A glutamate stood out on one helix of the target, a GCN5-like N-acetyltransferase, with a loop from the starting antibody Fv hydrogen-bonded around it. From there the site spread across neighboring loops and strands, where nonpolar side chains lay among charged ones.

The target sequence: MRGLKGKTEVALSGKIDEADLKEILAEHDLAVRGDVSDYVVLKIDGRLCAAGRLVLSGRNCFHLEVFGVRGELRGRGIGGLLLSEIIKRPWKYCREAEGGGDYKSYRLTTVARGGAAGFYEKHGFRAFSFAALPPPYNTQCDDCPDRETCRPLPMVLEKER

The starting Fv: VH: EVKLLESGGGLVQPGGSLKLSCAASGFTFSDYTMNWVRQAPGKGLEWIGEILAFSGTTNYTPSLKDKFIISRDNAKNTLYLQMIKVRSEDTALYYCVRYDPYSLAFDSWGQGTLVTVSA VL: QAVVTQESALTTSPGETVTLTCRSSTGAVTDVNAANWVQEKPDHLFTGLIGGTSNRVPGVPARFSGSLIGDKAALTITGAQTEDEAIYFCALRYFNAWVFGGGTKLTVL

The predicted pose of the binder on its target:
């Protein structure tokens, strides 16, 4: 974080962000899912540095479907800045919840991959059950040939305001 | 083979303090959330708290929060429990317990160390 | 604070199927509670059996299975054996804490 310079902005994406979103997601072996405007992005001086996709997955339940930081910018605390803002106000960064009510309590889930469990744990997530994830995420890894090498770990953060 | 060995139990006076240790071996200690659980004589199990693997965040049974401090030293593969201002109801066997994030289970237990609080 | 309730005692016979239950005072038990089952044998020998409702700890015999039945977590022993005579504790996760039940003494005769 001490290496960050410039004005940081976290907001929902727009069409102008499409090319940058595709670059970041490709580094994580992901395509853009759904509308390109459904992403939460972190920009520093207008430069898109990190992105995620937050889905409303049930009553007061959000799933972080996609999360990634530009490869050349990793290790500078950028992911933590984005994740912290998402955790604080997930309804602000989820189009399905945009303009929604006050969330006195909520659950945020994700599936950590490639050794990312420690990153999420540092932000208050803990190990969780695939069976407890909302569909379709509860079965997303059932038939994946990379499961043994990726070692996906479902994780949960539960917050009460 | 996963091994957990508690130590530091013994006789302590009410109002005193005591620090328990748990030596871990047979696994990468720094990768696991660790727990303390106790069992008073003739009673069931009571979860005291946990310390998370990567963040070192501690969580406690709410009623016990001010009585115990959980810490870990990953370089020494050791889990600690600091007991503060002990009372007679703190007499128990104290267990070091590993939590496996994939099975979501308390999968490995030590044999316990006895703390006796008597006037 | 939540209260976790178990049968105080159950009796079964070798070869029979027995089900132990774990009830939450706060409502239905779900996979979010990550139900755990732990076996205590003499003298204070504890073995983890099940976590996350149904995930068997490696090395635990296949006759032990975990599930949700109605509003409760359940441990089913299919084909009980005499060495299964023990005390069985469940634990449920609530927010950032675990709560253990009082334990079920299983007698196999």
């Amino acid at each position: 974080m001490r290496g960050l310079k410039g004005k940081t902005e976290v907001a929902l994406s727009g069409k102008i962000d499409e090319a940058d979103l595709k670059e970041i997601l490709a580094e994580h072996d992901l395509a853009v899912r759904g509308d390109v405007s459904d992403y939460v992005v972190l920009k520093i001086d207008g430069r898109l540095c990190a992105a995620g996709r937050l889905v409303l997955s049930g009553r007061n339940c959000f799933h972080l479907e996609v999360f990634g930081v530009r490869g050349e910018l990793r290790g500078r605390g950028i992911g933590g800045l984005l994740l912290s803002e998402i955790i604080k106000r997930p309804w602000k960064y989820c189009r399905e919840a945009e303009g929604g009510g006050d969330y006195k309590s909520y659950r945020l889930t994700t599936v950590a991959r490639g050794g990312a469990a420690g990153f999420y744990e540092k932000h208050g997530f803990r190990a969780f059950s695939f069976a407890a994830l909302p569909p379709p995420y509860n079965t997303q890894c059932d038939d994946c040939p990379d499961r043994e090498t990726c070692r996906p770990l479902p994780m949960v953060l539960e917050k009460e305001r | 083979e996963v091994k957990l060995l508690e130590s530091g139990g013994g006789l302590v006076q009410p109002g005193g303090s005591l620090k328990l240790s748990c030596a871990a071996s047979g696994f990468t200690f720094s990768d696991y959330t660790m727990n303390w659980v106790r069992q008073a004589p003739g009673k069931g199990l009571e979860w005291i708290g946990e310390i998370l693997a990567f963040s070192g965040t501690t969580n406690y049974t709410p009623s016990l929060k001010d009585k115990f401090i959980i810490s870990r030293d990953n370089a020494k593969n050791t889990l600690y429990l600091q007991m503060i201002k002990v009372r007679s109801e703190d007499t128990a066997l104290y267990y070091c317990v590993r939590y496996d994030p994939y099975s979501l289970a308390f999968d490995s237990w030590g044999q316990g160390t006895l703390v006796t609080v008597s006037a | 604070q939540a209260v976790v309730t178990q049968e105080s005692a159950l009796t079964t016979s070798p070869g029979e199927t027995v089900t132990l239950t774990c009830r939450s005072s706060t409502g239905a038990v779900t996979d979010v509670n990550a139900a755990n089952w732990v076996q205590e044998k003499p003298d204070h020998l504890f073995t983890g059996l099940i976590g996350g409702t149904s995930n068997r700890v490696p090395g635990v015999p296949a006759r032990f299975s975990g599930s949700l039945i109605g509003d409760k977590a359940a441990l089913t022993i299919t084909g009980a054996q005499t060495e299964d005579e023990a005390i069985y504790f469940c634990a449920l996760r609530y927010f950032n804490a675990w709560v253990f039940g009082g334990g079920t003494k299983l007698t196999v005769l």

All structures and binding changes here came from computation, not from experiments. H: and L: mark the antibody's heavy and light chains, and residues without a prefix belong to the target. Numbering runs sequentially along each chain instead of following an antibody scheme.

At the start, CDR-H2 residues H:L52 through H:S55 surrounded that glutamate, E121. In CDR-H3, H:Y102 lay against R151 and L153, while H:L104 covered A127, F128 and S129. The light chain set L:V32 against R107 and F128, L:R93 beside R126, and L:F95 along E158, K159 and E160. Each new design was built from, and compared with, the best one so far, called the working design.

The first design combined H:P101T with L:V32I and ranked higher than the start. Isoleucine, one carbon larger than valine, kept R107 and F128, reached V156 and E158, and formed a backbone hydrogen bond to R126. The threonine only grazed A127 and L153, while H:S55 gained a hydrogen bond to E121. Fuller packing against the strands may have helped, though neither mutation was tested alone. Both entered the working design.

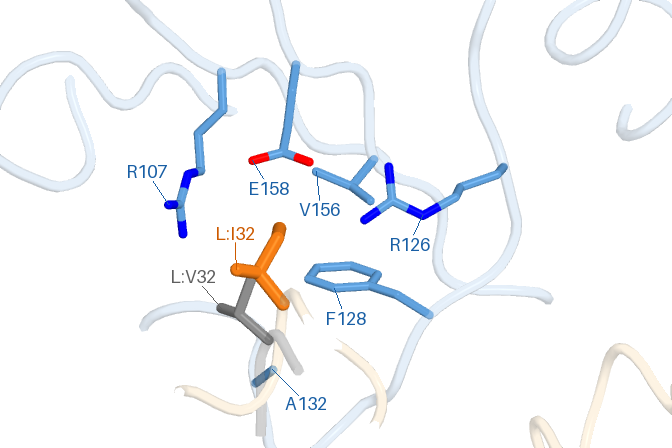
L:V32I near R107, F128, V156 and E158, with the old side chain in gray, the new one in orange and target residues in blue. Throughout, dashed lines are the polar contacts of just the one model drawn; the description keeps to bonds found in a majority of the models.

With H:S55Y and L:I32W, predicted affinity decreased. Tyrosine kept the backbone hydrogen bond to E121 but lost serine's additional bond to it, along with the G118 contact. Tryptophan spread to C61, T109 and A132 while giving up E158 and the bond to R126. The extra surface apparently did not repay those losses.

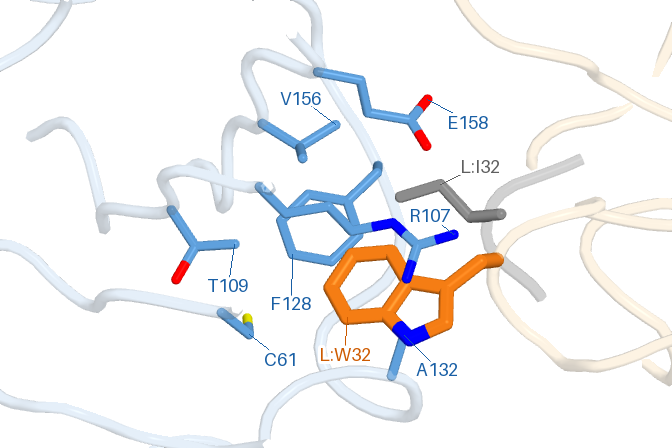
L:I32W among C61, R107, T109, F128 and V156.

Next came H:Y102L and H:L104T, and computed binding went down sharply. The new leucine found no stable partner where tyrosine had met R151 and L153. Threonine held F128 but let go of A127 and S129, perhaps being too short and polar to cover that stretch of loop.

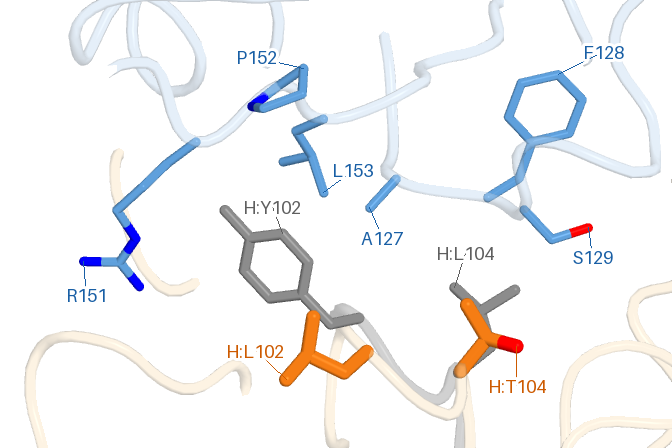
H:Y102L and H:L104T beside A127, F128, S129, R151 and L153.

A different pair at the same positions, H:Y102T and H:L104I, ranked lower than the working design. Threonine lost touch with R151 and L153, and isoleucine kept F128 and S129 but missed A127. Isoleucine is about as hydrophobic as leucine but branches nearer the backbone, so shape may have mattered at H:104.

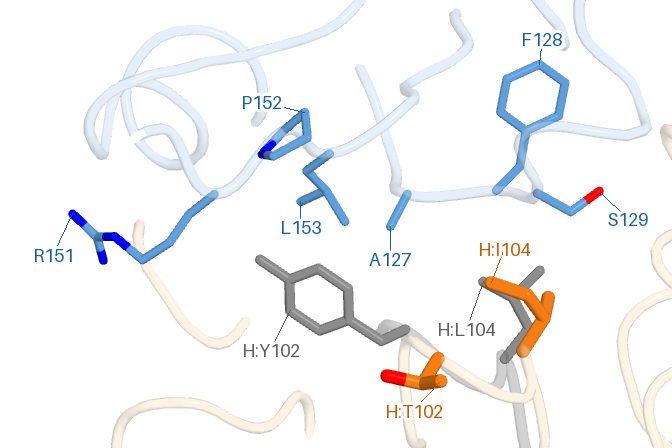
H:Y102T and H:L104I with A127, F128, S129, R151 and L153.

H:F54K together with L:R93D brought a large decrease in predicted affinity. The phenylalanine had rested on A117 and E121, and the arginine had sat close to the like-charged R126. Both replacements offered a complementary charge on paper, but the antibody could not be placed reliably on the target, leaving no new contacts to explain the result.

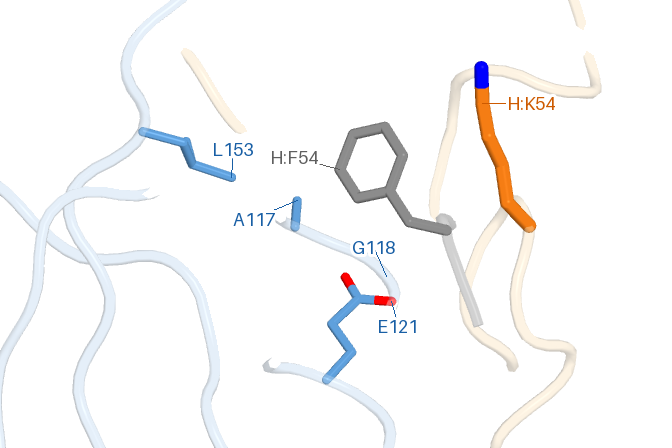
H:F54K laid onto the earlier design's pose, near A117, G118, E121 and L153.

Pairing L:D31L with the reversion L:I32V left computed binding about unchanged. Leucine touched A132 just as aspartate had. Valine lost V156 but retained R107, F128, E158 and the backbone bond to R126, so that bond did not require isoleucine. Either compact, branched residue seemed acceptable at L:32, and the working design stayed as it was.

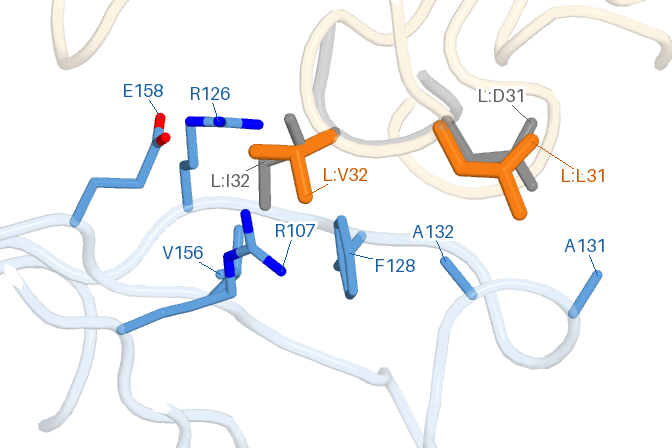
L:D31L and L:I32V near R107, R126, F128, A132 and V156.

The design carrying H:L52H and L:I32F ranked far lower. Histidine lay against E121 as leucine had, while phenylalanine traded E158 for A132 and kept the bond to R126. Such modest contact changes did not explain so large a drop. A rigid ring may have fitted poorly at either position.

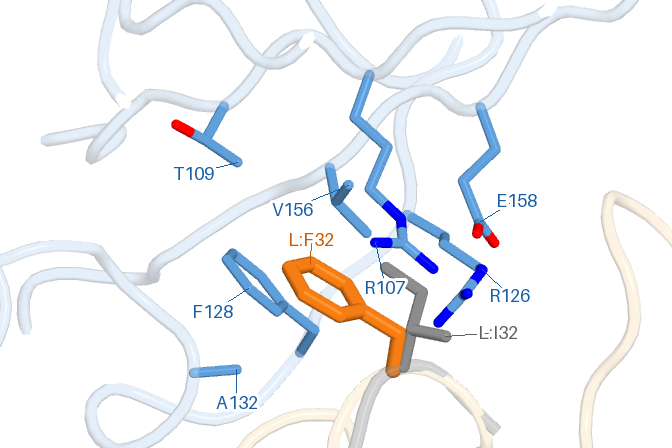
L:I32F surrounded by R107, F128, A132, V156 and E158.

When H:L104Y was combined with L:I32M, predicted affinity decreased steeply. Tyrosine lost A127, as the other replacements for H:L104 had, and nearby H:Y102 slipped off L153. Methionine added A132 but gave up the backbone bond to R126. The longer side chains may have nudged their loops out of place.

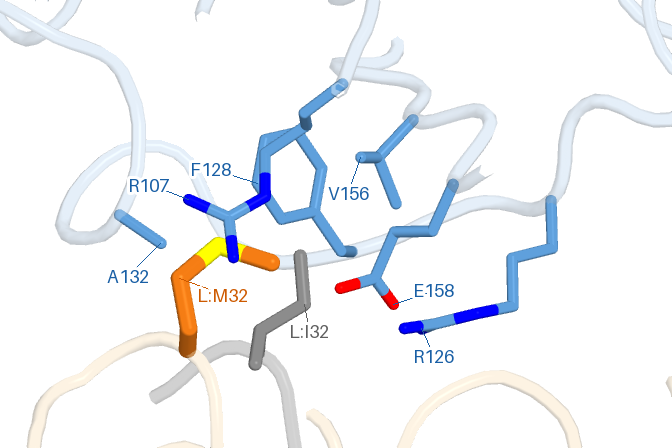
L:I32M alongside R107, R126, F128, A132 and E158.

H:L52R and H:Y102S sent computed binding far down. Leucine had contacted E121, and tyrosine R151 and L153, but the variant had no trustworthy modelled arrangement to compare with those contacts. Offering the glutamate a positive neighbor was not enough in this pairing, and the cause of the loss remained open.

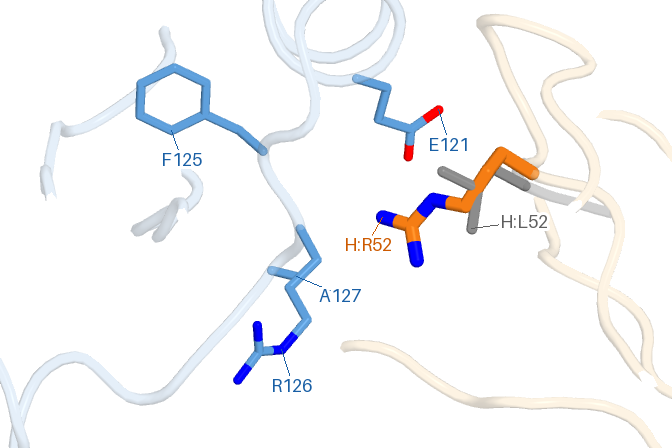
H:L52R superimposed on the earlier design's pose, with E121, F125, R126 and A127.

Another design introduced H:S55H and H:T101F, and it ranked much lower. Like tyrosine before it, histidine lost G118 and serine's additional hydrogen bond to E121. Phenylalanine settled onto A127 and L153, which threonine had only brushed, but H:L104 lost A127 and L:I32 lost its bond to R126. The ring may have gained its place at the expense of other residues.

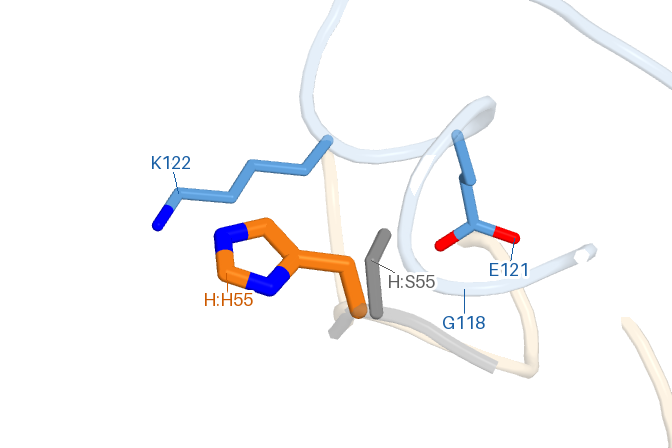
H:S55H next to G118, E121 and K122.

With H:Y99F and H:Y102R, predicted affinity increased. H:99 had no lasting target contact before or after losing its hydroxyl, and the arginine did not maintain tyrosine's contacts with R151 and L153. The contacts therefore did not explain the gain. The result also cautioned against blaming earlier drops simply on the loss of H:Y102. Both mutations joined the working design.

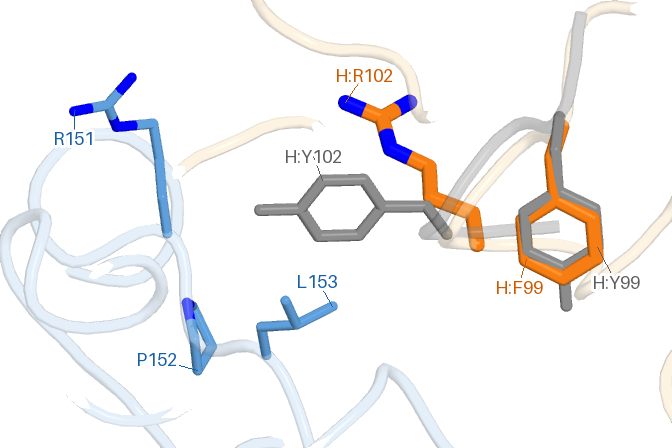
H:Y99F and H:Y102R shown with R151, P152 and L153.

Computed binding went down a long way with H:F54A and L:D31N. Alanine preserved the backbone hydrogen bond to E121 but could not replace the ring's packing against A117 and E121. Asparagine still met A132, although neighboring L:I32 lost E158 and its bond to R126. Stripping nonpolar cover from the helix was a plausible part of the cost.

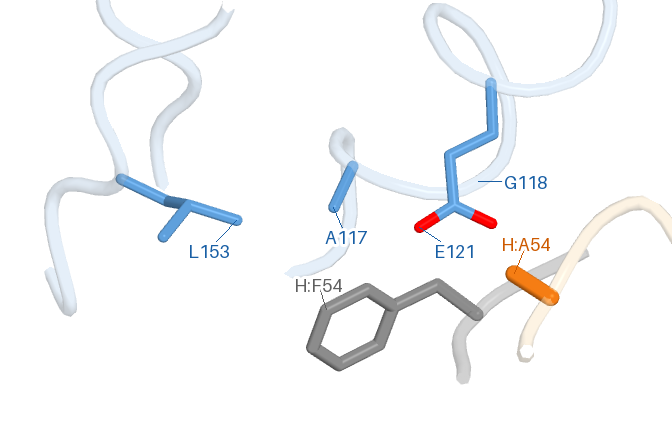
H:F54A facing A117, G118, E121 and L153.

The reversion H:T101P, made alongside H:A105E, ranked higher. Proline only skimmed A127 and L153, whereas threonine had by then rested on A127, and H:105 had no stable partner in either form. The gain in contacts came at H:R102, which now lay against R151 and hydrogen-bonded to its backbone despite their like charges. A stiffer loop or the added negative charge may have helped position it. Both mutations were carried forward.

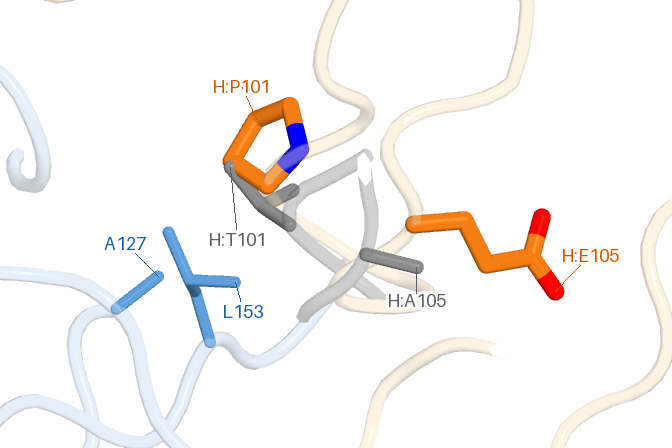
H:T101P and H:A105E shown with A127 and L153.

After H:S55R and L:D31T, predicted affinity decreased greatly. Arginine lost serine's additional bond to E121 and put a positive charge near K122. H:G56 and H:T57 picked up hydrogen bonds to E121, but H:F54 stopped packing against it. In the light chain, threonine met A131, which aspartate had only grazed. Repulsion and a rearranged grip on the glutamate may have outweighed the new bonds.

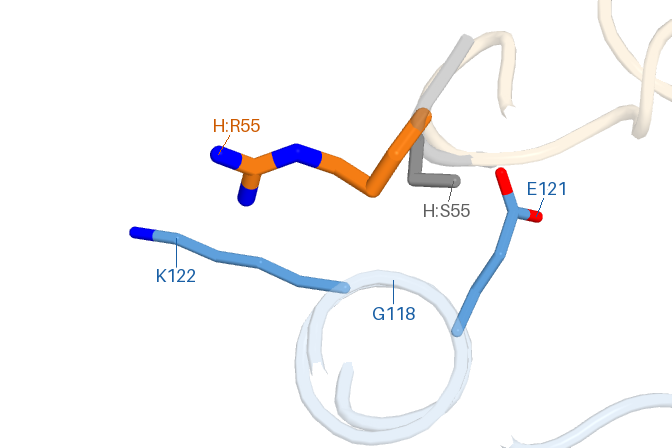
H:S55R beside G118, E121 and K122.

A design with H:F54K and L:F95D ranked far lower. Lysine touched G118 and E121 without forming a salt bridge, and it lost the ring's contacts with A117 and L153. Aspartate did form a salt bridge with R126, but it gave up packing against E158 and E160 and sat near E158's negative charge. These surfaces seemed to suit aromatic rings better than charges, though the two effects could not be separated.

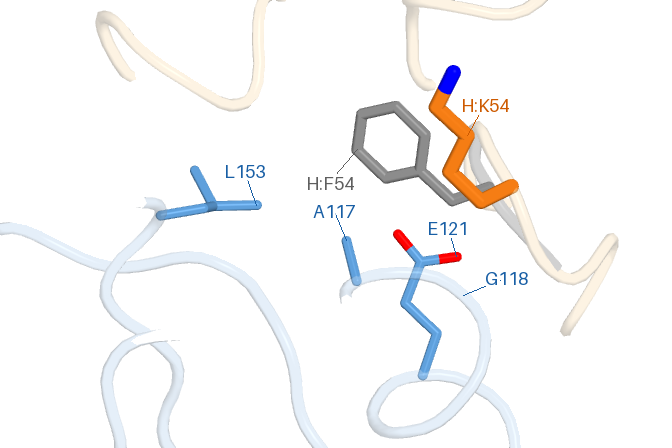
H:F54K among A117, G118, E121 and L153.

Computed binding went down for H:T57D plus H:P101H. Aspartate turned a glancing contact with K122 into a salt bridge, and histidine sat more firmly on L153 than proline had. Meanwhile, H:R102 lost its packing and hydrogen bond with R151, suggesting that a disturbed CDR-H3 cost more than the local gains returned.

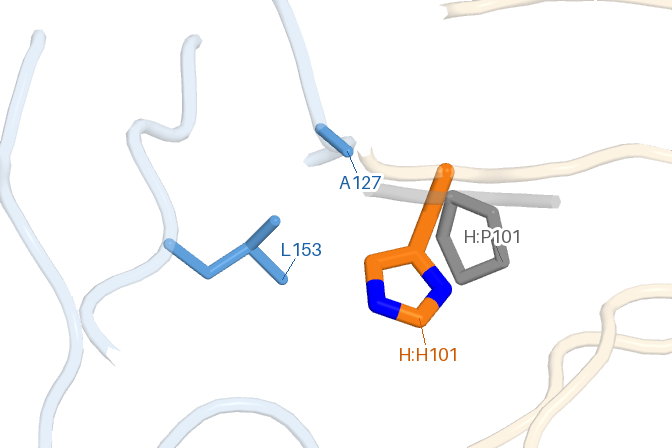
H:P101H near A127 and L153.

L:R93N and L:N96R left predicted affinity essentially level. Asparagine stayed against R126 without the like-charge pairing, and H:E50 formed a salt bridge with R126. However, L:96 went from brushing G124 to placing a new arginine at the edge of R126, and L:F95 exchanged E160 for V156. The effects may have cancelled, and neither mutation was kept.

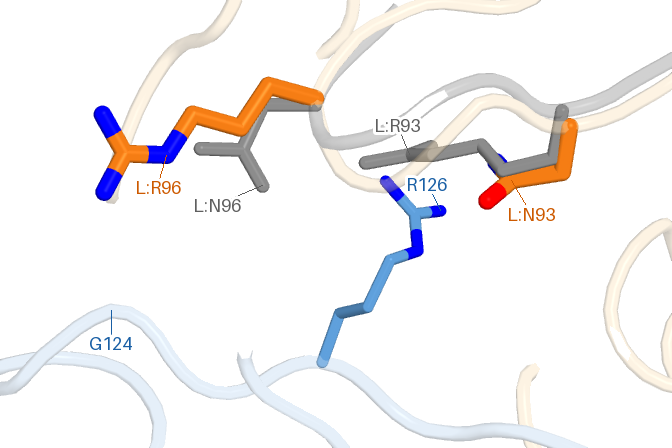
L:R93N and L:N96R with G124 and R126.

The best design overall carried H:Y99F, H:Y102R, H:A105E and L:V32I, with H:101 back at its original proline. It ranked far higher than the start, and its interface was predicted with confidence.

Its sequence: VH: EVKLLESGGGLVQPGGSLKLSCAASGFTFSDYTMNWVRQAPGKGLEWIGEILAFSGTTNYTPSLKDKFIISRDNAKNTLYLQMIKVRSEDTALYYCVRFDPRSLEFDSWGQGTLVTVSA VL: QAVVTQESALTTSPGETVTLTCRSSTGAVTDINAANWVQEKPDHLFTGLIGGTSNRVPGVPARFSGSLIGDKAALTITGAQTEDEAIYFCALRYFNAWVFGGGTKLTVL

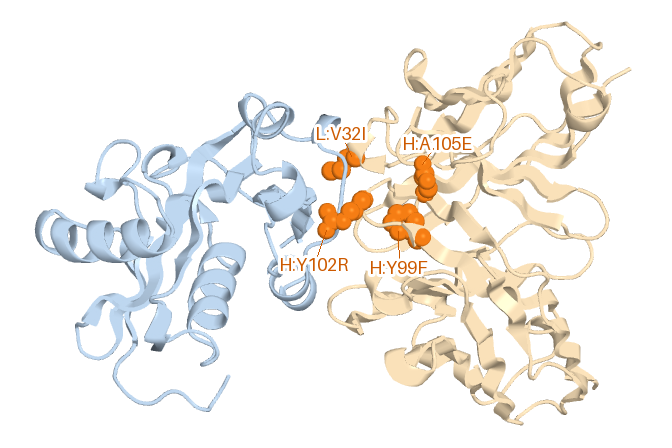
The whole final complex, with the target in pale blue, the antibody in pale orange and side chains that differ from the start as orange spheres.

Because mutations came in pairs, the lessons for single positions remained inferences. At the helix, the predictions favored holding E121 with hydrogen bonds and nonpolar packing: leucine at H:52, an aromatic ring at H:54 and a small serine at H:55. Along A127, F128 and S129 they favored leucine at H:104. Against the strands they preferred a compact, branched isoleucine or valine at L:32 and phenylalanine at L:95. Near R151 they favored arginine at H:102 reaching the target's backbone, in a loop that also carried H:F99, H:P101 and H:E105.

The changes to avoid, according to the same predictions, were bulky residues at H:55, large or long ones at L:32, rings at H:101, and positive charges in CDR-H2 near E121. Even on this highly charged site, no design that gained a salt bridge ranked higher, and the predictions favored side chains that fitted the space and left their neighbors' contacts intact.